The target was a YopX family protein from Sphingobacterium.

Target sequence: MNKVKKPPVRQAKYRGFTIDTKKWVYGVPYFLNIEEDEPEDCVYKACIITGADWDGTCGFMSPDNNCFIEVIPETVGQFTGNLTKAGTEIYDGDKLQQSKDCYWVVKWSDSKCGWNCYQHVFSQDEDGEYSWKKSDTYPLGHSLNGLLTYNYEVIGNIHEESEVTNG

Starting minibinder sequence: GLSPRQERLIELLAKEVKRLIGKDAEDVTIEDYNDYYNSADPEDQQQAKGIGIFIEYAKNGYFRRRRRRQ

Backbone model:
Amino acid sequence: MNKVKKPPVRQAKYRGFTIDTKKWVYGVPYFLNIEEDEPEDCVYKACIITGADWDGTCGFMSPDNNCFIEVIPETVGQFTGNLTKAGTEIYDGDKLQQSKDCYWVVKWSDSKCGWNCYQHVFSQDEDGEYSWKKSDTYPLGHSLNGLLTYNYEVIGNIHEESEVTNG
Amino acid sequence: GLSPRQERLIELLAKEVKRLIGKDAEDVTIEDYNDYYNSADPEDQQQAKGIGIFIEYAKNGYFRRRRRRQ
């Protein structure tokens, strides 16, 4: 009798950065289209439904702890399915540190149908000012899987206000 | 209690259910939800699950608003 292999199950995990408590929360995202009756707000809002599993059942229920936590819509990002060598989960928009003057930003690439990374370097621009900028050396980036052969570690996300300052 | 931001989010989600299904969340039947879910494009079915979770919470009274004092 031939052995039946269980199909691979890709785990769809998301997170978003909360507006009120300024931290990452993990769960199922929901995006709300906002009609023009909210005059100063963006076109849409987002929330993370915490504790929900795949079958739509919320595993955490509390009158004072909501399962629907508002997040900054642009910060909603998917788990890439990859870990750093140290075991840290890598999410959309994460910064992978190569050196003190170099990190890679993780982003989905439609053209490559995969997670790609774009190098940023601390260097001098044409006006003589030092800043972080996208590297000219790797304009098309490098696959996330390729970078995972190194001991690069997550130092933050493009949507975080940095505590990673040299100050 | 719920913060003002969370109260607004719940209010917006309740409006969303009314827009999508045509009923207040507390009145949505299983058949109503299944019709909505099965009519959604496959890309939108993940969002439709979020609506289902909200409806379940509303029917169980988890989003009760504080009554205004006179």
């Amino acid at each position: 009798m031939n052995k039946v292999k269980k199909p691979p199950v890709r785990q769809a995990k998301y997170r978003g950065f909360t507006i009120d408590t300024k931290k990452w929360v993990y769960g199922v995202p929901y995006f709300l289209n906002i009609e023009e009756d909210e005059p100063e707000d963006c076109v849409y809002k987002a929330c993370i439904i915490t504790g929900a599993d795949w079958d739509g059942t919320c595993g955490f229920m509390s009158p004072d702890n909501n399962c629907f936590i508002e997040v900054i819509p642009e910060t909603v990002g998917q788990f890439t399915g990859n870990l750093t060598k140290a075991g840290t989960e890598i999410y959309d928009g994460d910064k992978l540190q190569q050196s003190k003057d170099c990190y890679w930003v993780v982003k989905w690439s439609d053209s490559k149908c995969g997670w790609n990374c774009y190098q940023h370097v601390f260097s001098q621009d044409e006006d003589g000012e030092y800043s972080w900028k996208k590297s000219d050396t790797y304009p098309l980036g490098h696959s996330l899987n390729g970078l995972l052969t190194y001991n690069y570690e997550v130092i933050g996300n493009i949507h975080e206000e940095s505590e990673v300052t040299n100050g | 209690g719920l913060s003002p931001r969370q109260e607004r989010l719940i209010e917006l989600l309740a409006k969303e259910v009314k827009r999508l299904i045509g009923k207040d969340a507390e009145d949505v039947t299983i058949e109503d939800y299944n019709d909505y879910y099965n009519s959604a494009d496959p890309e939108d079915q993940q969002q439709a699950k979020g609506i289902g979770i909200f409806i379940e919470y509303a029917k169980n009274g988890y989003f009760r608003r504080r009554r205004r004092r006179q």

All structures and outcomes described here were computed, and none was tested by experiment.

The first round made Tyr57Ile in the binder's third helix, where tyrosine had rested against the target's Cys58, Met61 and Cys67. The substitution was expected to leave affinity essentially unchanged, and the starting design remained the running best. Isoleucine lay against target Trp54, Phe60 and Phe68 instead, while binder Phe63 lost touch with Phe68. One set of hydrophobic contacts had apparently been traded for another of similar worth.

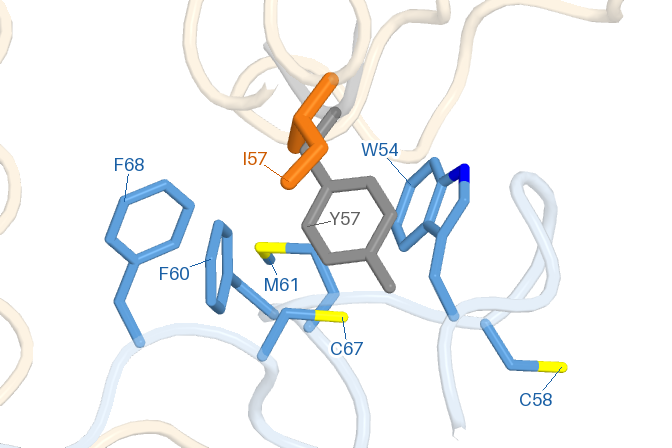
Tyr57Ile is shown with the old side chain in gray, the new one in orange, and target Trp54, Cys58, Phe60, Met61, Cys67 and Phe68 in blue. The close-ups each come from a single predicted structure, whose polar contacts are dashed; some don't hold up in repeat predictions, and the text doesn't count them.

The second round introduced Lys49Gln in the same helix, replacing a lysine that only grazed target Trp54. This was expected to enhance affinity greatly, and the variant became the running best. Glutamine made only light contact with target Val28, too little to explain the gain. A neutral amide may have been easier than a charged amine to accommodate beside this hydrophobic surface.

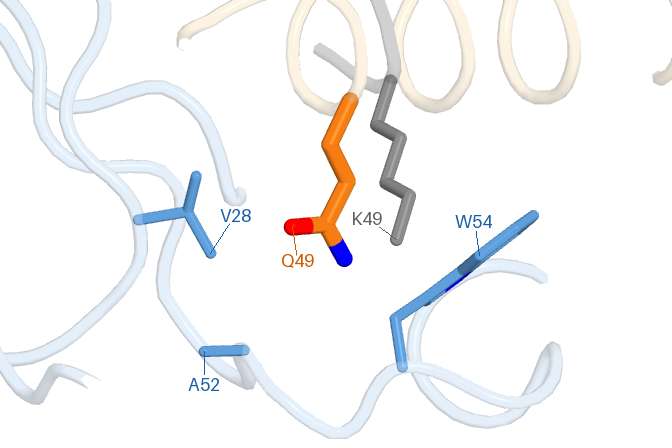
Lys49Gln is shown near target Val28, Ala52 and Trp54.

The third round combined Asn34Leu+Gln46Thr+Arg66Lys, in the binder's second helix, third helix and C-terminal tail, respectively. None of the original residues had a consistent partner on the target. A large reduction in affinity was expected, and the set was discarded. The binder moved on the target, with Thr46 brushing target Tyr14, Val28 and Pro29 and the other two residues still unengaged. The loss could not be assigned to any one substitution.

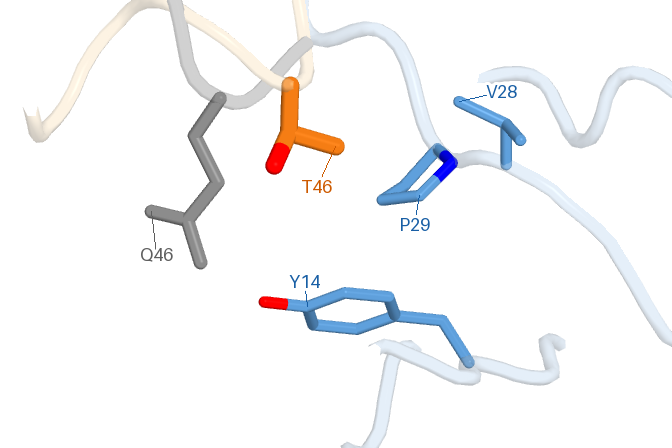
Gln46Thr is shown beside target Tyr14, Val28 and Pro29, with the designs superimposed.

Arg5Leu+Phe54Arg+Arg65Gln followed in the fourth round. Arg5, in the first helix, had lain against target Ile19 and formed salt bridges with Asp20 and Glu70, though close to the like-charged Lys45. Phe54 had contacted target Phe68, and Arg65 in the tail had touched target Pro63. Together the substitutions were expected to reduce affinity sharply and were not kept. No reliable binding arrangement emerged. Removing the salt bridges and placing a charge against an aromatic ring were both plausible causes.

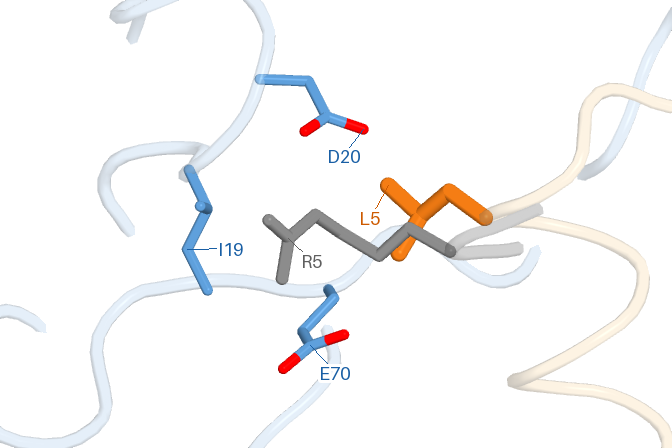
Arg5Leu is shown with target Ile19, Asp20 and Glu70, with the designs superimposed.

The fifth round tested Phe54Ile alone, at the third helix's aromatic contact with target Phe68. Affinity was expected to fall, so phenylalanine was retained. Isoleucine still reached Phe68, but the binder was repositioned and its Phe63 no longer met that ring. Hydrophobicity alone seemed insufficient, perhaps because a β-branched side chain could not reproduce the broad face of phenylalanine.

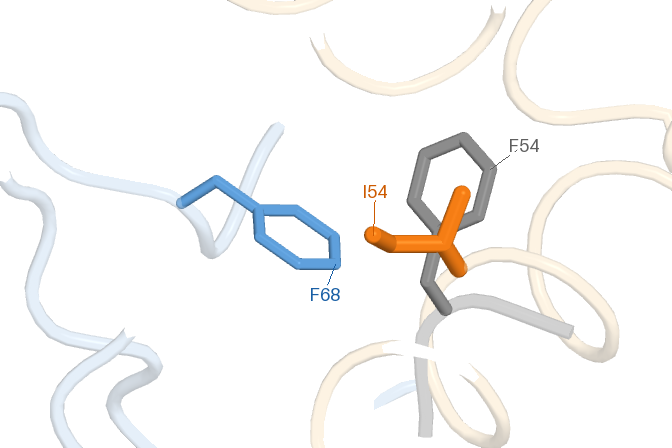
Phe54Ile is shown against target Phe68.

In the sixth round, Lys59Gln replaced a third-helix lysine with no persistent target contact. The change was expected to reduce affinity and was set aside. Glutamine was equally unengaged, so the contacts offered no explanation. The lysine may have contributed through overall charge or helix stability.

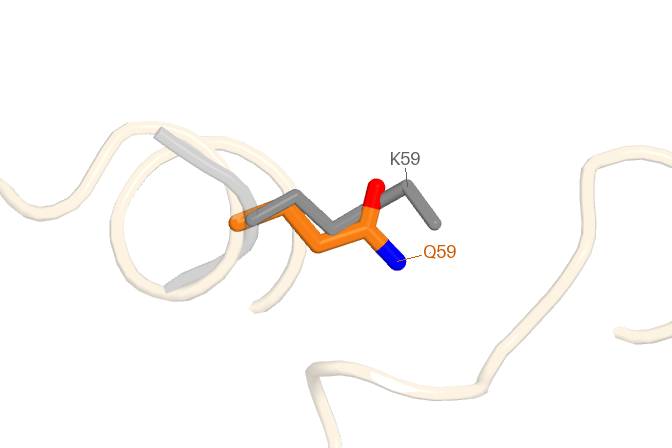
Lys59Gln is shown, with the designs superimposed and no target residue close enough to draw.

The seventh round made Lys15Arg+Arg66Lys+Arg69Gln, the first in the first helix and the others in the tail, all at positions without lasting target contact. The combination was expected to enhance affinity, and it joined Lys49Gln in the running best. The new residues did not engage the target either. Elsewhere, binder Leu2 exchanged target Asn66 for Met61 and Ser62, binder Ile10 gained Met61, and binder Leu13 lost Phe68. The benefit may have come indirectly from closer packing around Met61, but no single substitution could be credited.

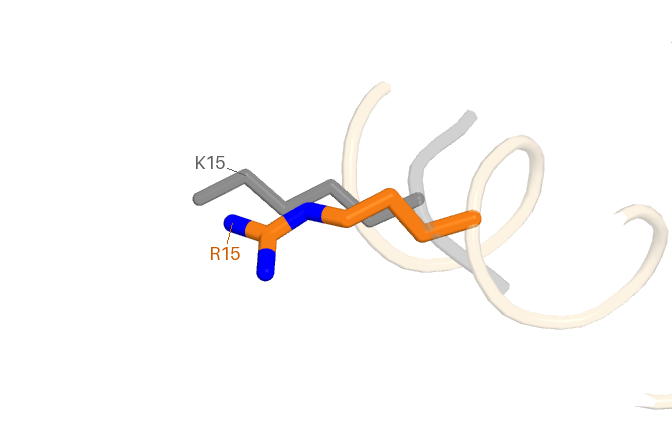
Lys15Arg is shown, with no target residue close enough to draw.

The eighth round made Tyr57Ala. In the running best, this tyrosine hydrogen-bonded to the backbone of target Gly51 and lay against Cys67 and Phe68. The expected result was a steep reduction in affinity, and tyrosine stayed. Alanine held no target contact, and the displaced binder lost the contacts of its Leu2 with target Met61, Ser62 and Pro63, despite gaining others. Since isoleucine had been tolerated in the starting design, hydrophobic bulk probably mattered more than the hydrogen bond.

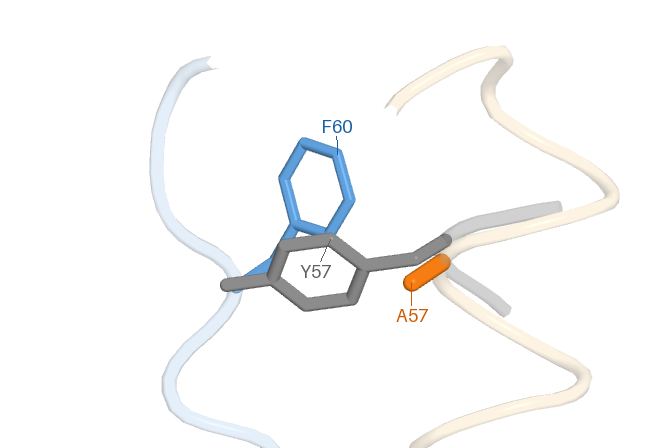
Tyr57Ala is shown near target Phe60, with the designs superimposed.

The ninth round returned to Lys59Gln, now in the updated running best, where the lysine again had no regular target partner. This time affinity was expected to drop substantially, and the variant was rejected. Glutamine made no contact, but the binder settled differently, separating its Leu2 from target Ser62 and Pro63 and its Ile10 from Met61. Both tests suggested an indirect role for the lysine.

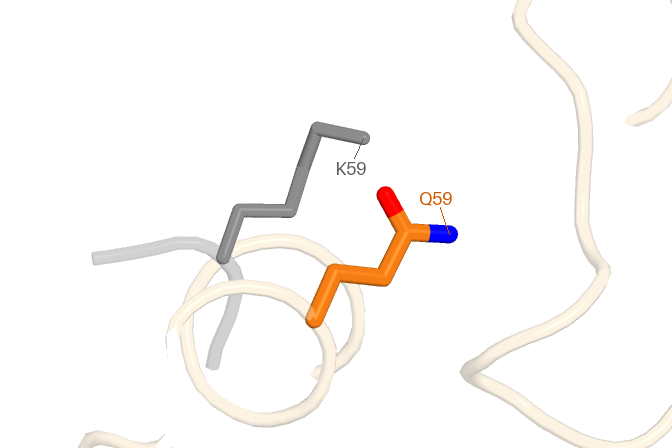
Lys59Gln is shown, with no target residue within drawing distance.

In the tenth round, Gln47Asn shortened a third-helix residue that lay against target Tyr30 and Phe31 and hydrogen-bonded to the Phe31 backbone. It was expected to reduce affinity and was not adopted. Asparagine kept the hydrogen bond and the Tyr30 contact but no longer packed against Phe31. Binder Glu16 also lost its hold on Tyr30, and binder Leu12 moved from target Ile34 to Leu32 and Val43. Glutamine's extra methylene probably allowed the backbone bond to form without disturbing neighboring contacts.

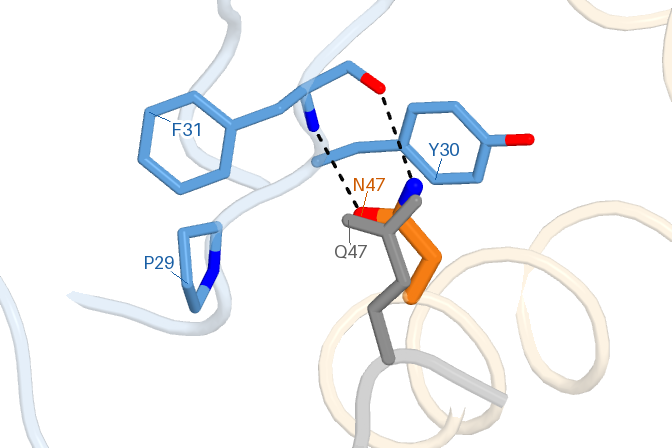
Gln47Asn is shown beside target Pro29, Tyr30 and Phe31.

The eleventh round combined Gln46Thr+Gln47Asn+Ile53Leu in the third helix. Gln46 had been unengaged, Gln47 had contacted target Tyr30 and Phe31, and Ile53 had nestled among target Val28, Ile49 and Ala52. Lower affinity was expected, leaving the running best unchanged. Thr46 reached target Pro29 and Asn47 preserved the glutamine's contacts, but Leu53 lost Ala52 and binder Leu12 again left target Ile34. Because Gln47Asn alone had been unfavorable, the other substitutions were not necessarily responsible.

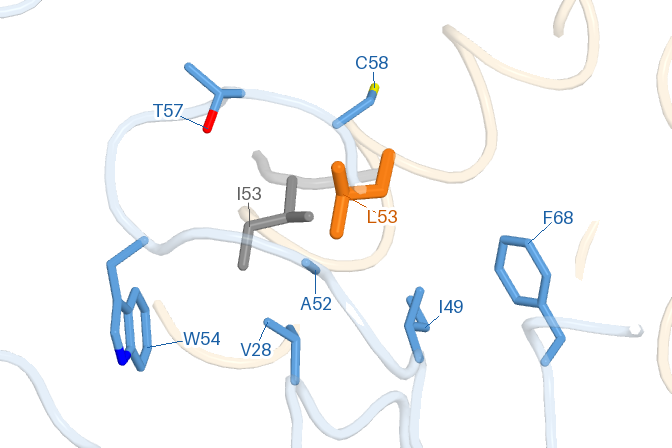
Ile53Leu is shown among target Val28, Ile49, Ala52, Trp54, Thr57, Cys58 and Phe68.

Leu12Tyr, in the twelfth round, replaced a first-helix leucine that sat against target Ile34 and Lys45. It was expected to reduce affinity severely and was dropped. The variant could not be placed on the target with confidence. A site suited to a compact aliphatic group may have lacked room for a rigid phenolic ring.

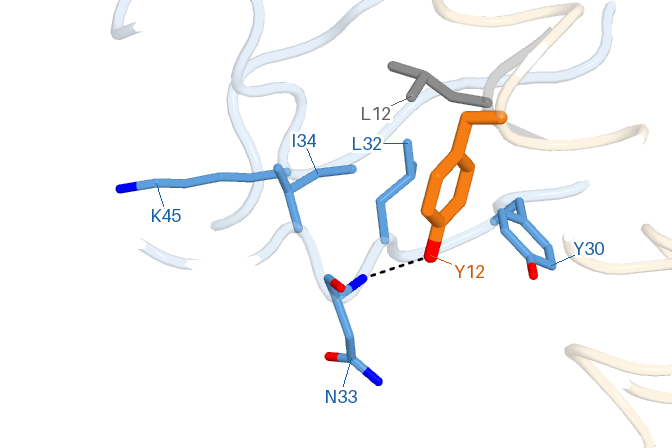
Leu12Tyr is shown with target Tyr30, Leu32, Asn33, Ile34 and Lys45.

The thirteenth round made Ile30Glu in the second helix, where isoleucine had no sustained target contact. A large loss of affinity was expected, and isoleucine was kept. Glutamate found no partner either, yet the binder shifted, its Gln46 gaining target Tyr14 and Pro29 as its Leu2 left Met61, Ser62 and Pro63. The charge may have disturbed packing between the binder's own helices.

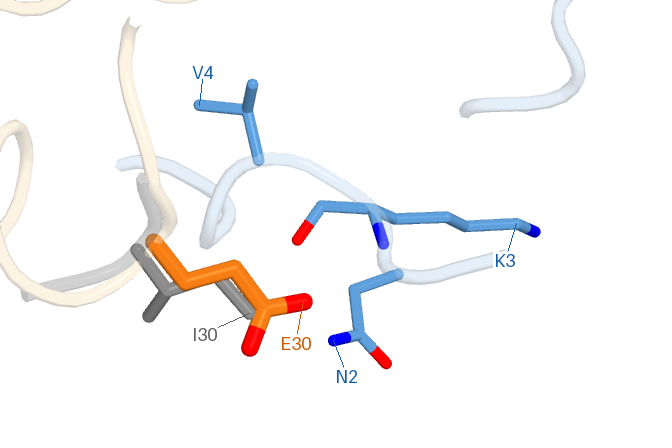
Ile30Glu is shown near target Asn2, Lys3 and Val4, with the designs superimposed.

The fourteenth round applied Ile30Glu+Tyr57Ala+Arg68Ala. Ile30 and the tail residue Arg68 had been free of the target, whereas Tyr57 had engaged its Gly51, Cys67 and Phe68. The set was expected to reduce affinity greatly and was abandoned. Of the new residues, only Ala57 even skimmed the target, at Phe68, and binder Leu2 again lost its partners as the binder moved. The first two substitutions had each been damaging alone, so the effect of Arg68Ala remained unknown.

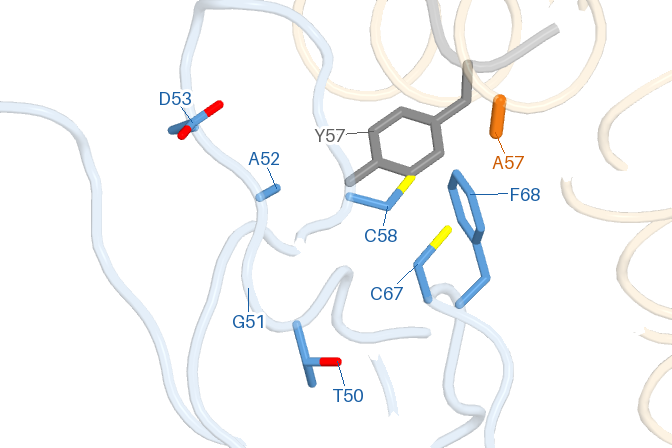
Tyr57Ala is shown with target Thr50, Gly51, Ala52, Asp53, Cys58, Cys67 and Phe68.

The fifteenth round revisited Phe54Ile, with the phenylalanine still lying against target Phe68. In this background a large reduction in affinity was expected, and the running best stood. No dependable complex was obtained, which reinforced the inference that this position needed the size or shape of the ring.

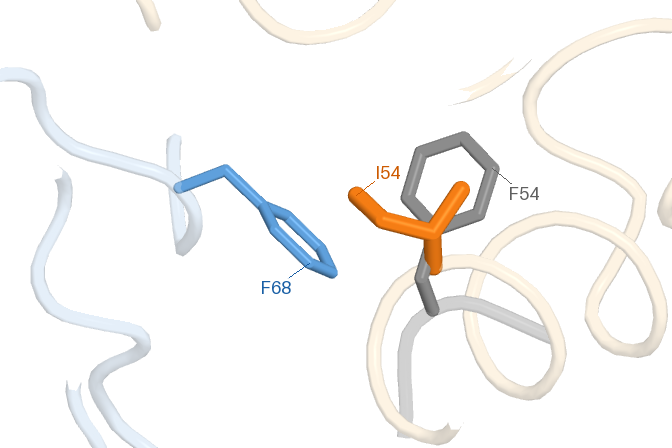
Phe54Ile is shown beside target Phe68, with the designs superimposed.

In the sixteenth round, Ile10Leu+Gln46Thr+Gln47Asn altered a first-helix contact with target Met61 and Phe68, the unengaged Gln46, and the Gln47 contact with target Tyr30 and Phe31. Affinity was expected to decline markedly, and none was carried forward. In the repositioned binder, Leu10 retained only Phe68, Thr46 met target Pro29, and Asn47 kept its backbone bond but lost its packing with Phe31. Binder Leu2 also left Met61. Poorer coverage of that methionine may have added to the cost of Gln47Asn.

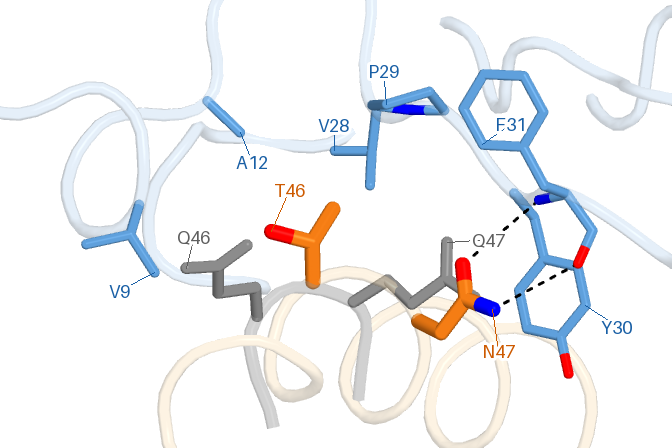
Gln47Asn+Gln46Thr is shown near target Val9, Ala12, Val28, Pro29, Tyr30 and Phe31, with the designs superimposed.

The seventeenth round tested Leu20Phe, at a first-helix position that lightly touched target Tyr30. The substitution was expected to reduce affinity considerably and was discarded. Phenylalanine made no closer contact, while binder Leu9, Ile10 and Glu16 lost their packing with target Glu70, Phe68 and Tyr30, respectively. The larger ring may have pushed the helix out of register.

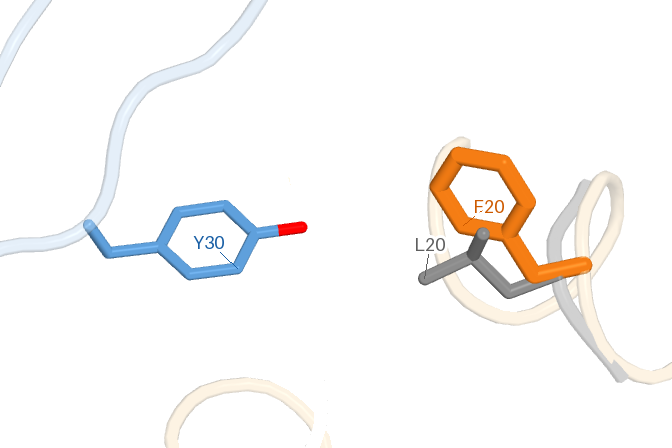
Leu20Phe is shown beside target Tyr30, with the designs superimposed.

The eighteenth round combined Gln46Thr+Phe54Ile+Lys59Gln in the third helix, where only Phe54 had held a target contact, with Phe68. Much lower affinity was expected, and the set was rejected. Ile54 still met Phe68, Thr46 grazed target Val28 and Gln59 remained free, but the binder moved and its Gln47 lost target Phe31 altogether. The result agreed with the separate losses from Phe54Ile and Lys59Gln.

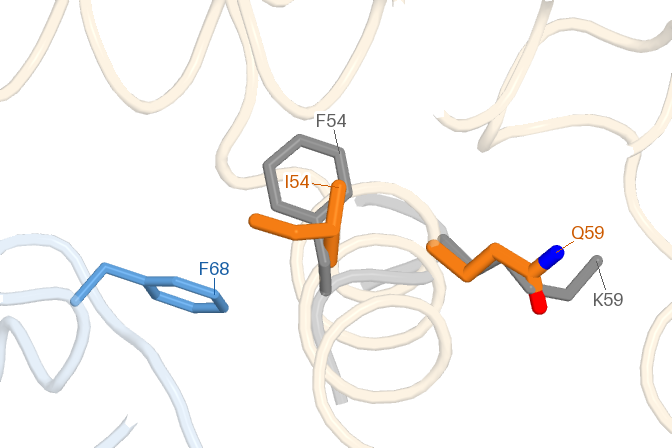
Phe54Ile+Lys59Gln is shown with target Phe68, with the designs superimposed.

The best design overall was that of the seventh round, carrying Lys15Arg+Lys49Gln+Arg66Lys+Arg69Gln. Together these substitutions were expected to enhance affinity greatly over the starting design, and the interface was predicted with confidence.

Final sequence: GLSPRQERLIELLAREVKRLIGKDAEDVTIEDYNDYYNSADPEDQQQAQGIGIFIEYAKNGYFRRKRRQQ

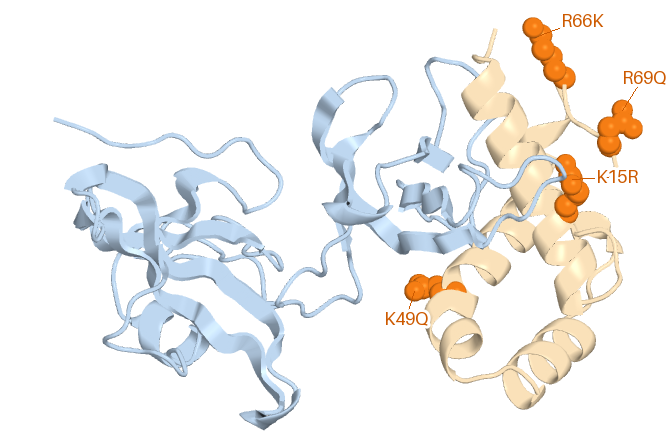
The final complex is shown with the target in pale blue, the binder in pale orange, and side chains that differ from the start as orange spheres.

Overall, the predictions favored hydrophobic coverage of the target's Phe68 and Met61, supplied by binder Leu2, Leu9, Ile10, Phe54, Tyr57, Tyr62 and Phe63. Position 54 did better with an aromatic ring than with isoleucine, and position 57 appeared to need a sizable hydrophobic side chain. Around target Tyr30, Phe31, Leu32 and Ile34, the favored binder residues were leucine at 12, glutamine at 47 to reach the Phe31 backbone, and the untested Leu13 and hydrogen-bonding Glu16. Beside target Val28, next to binder Ile53, neutral glutamine at 49 was strongly preferred to lysine. Binder Arg5 and Arg8 paired with target Asp20 and Glu36, although neither was tested alone. The predictions argued against aromatic replacements for binder Leu12 and Leu20 and against shortening Gln47 or truncating Tyr57. They also disfavored glutamate at binder position 30 and glutamine at 59, even though neither position held a contact with the target.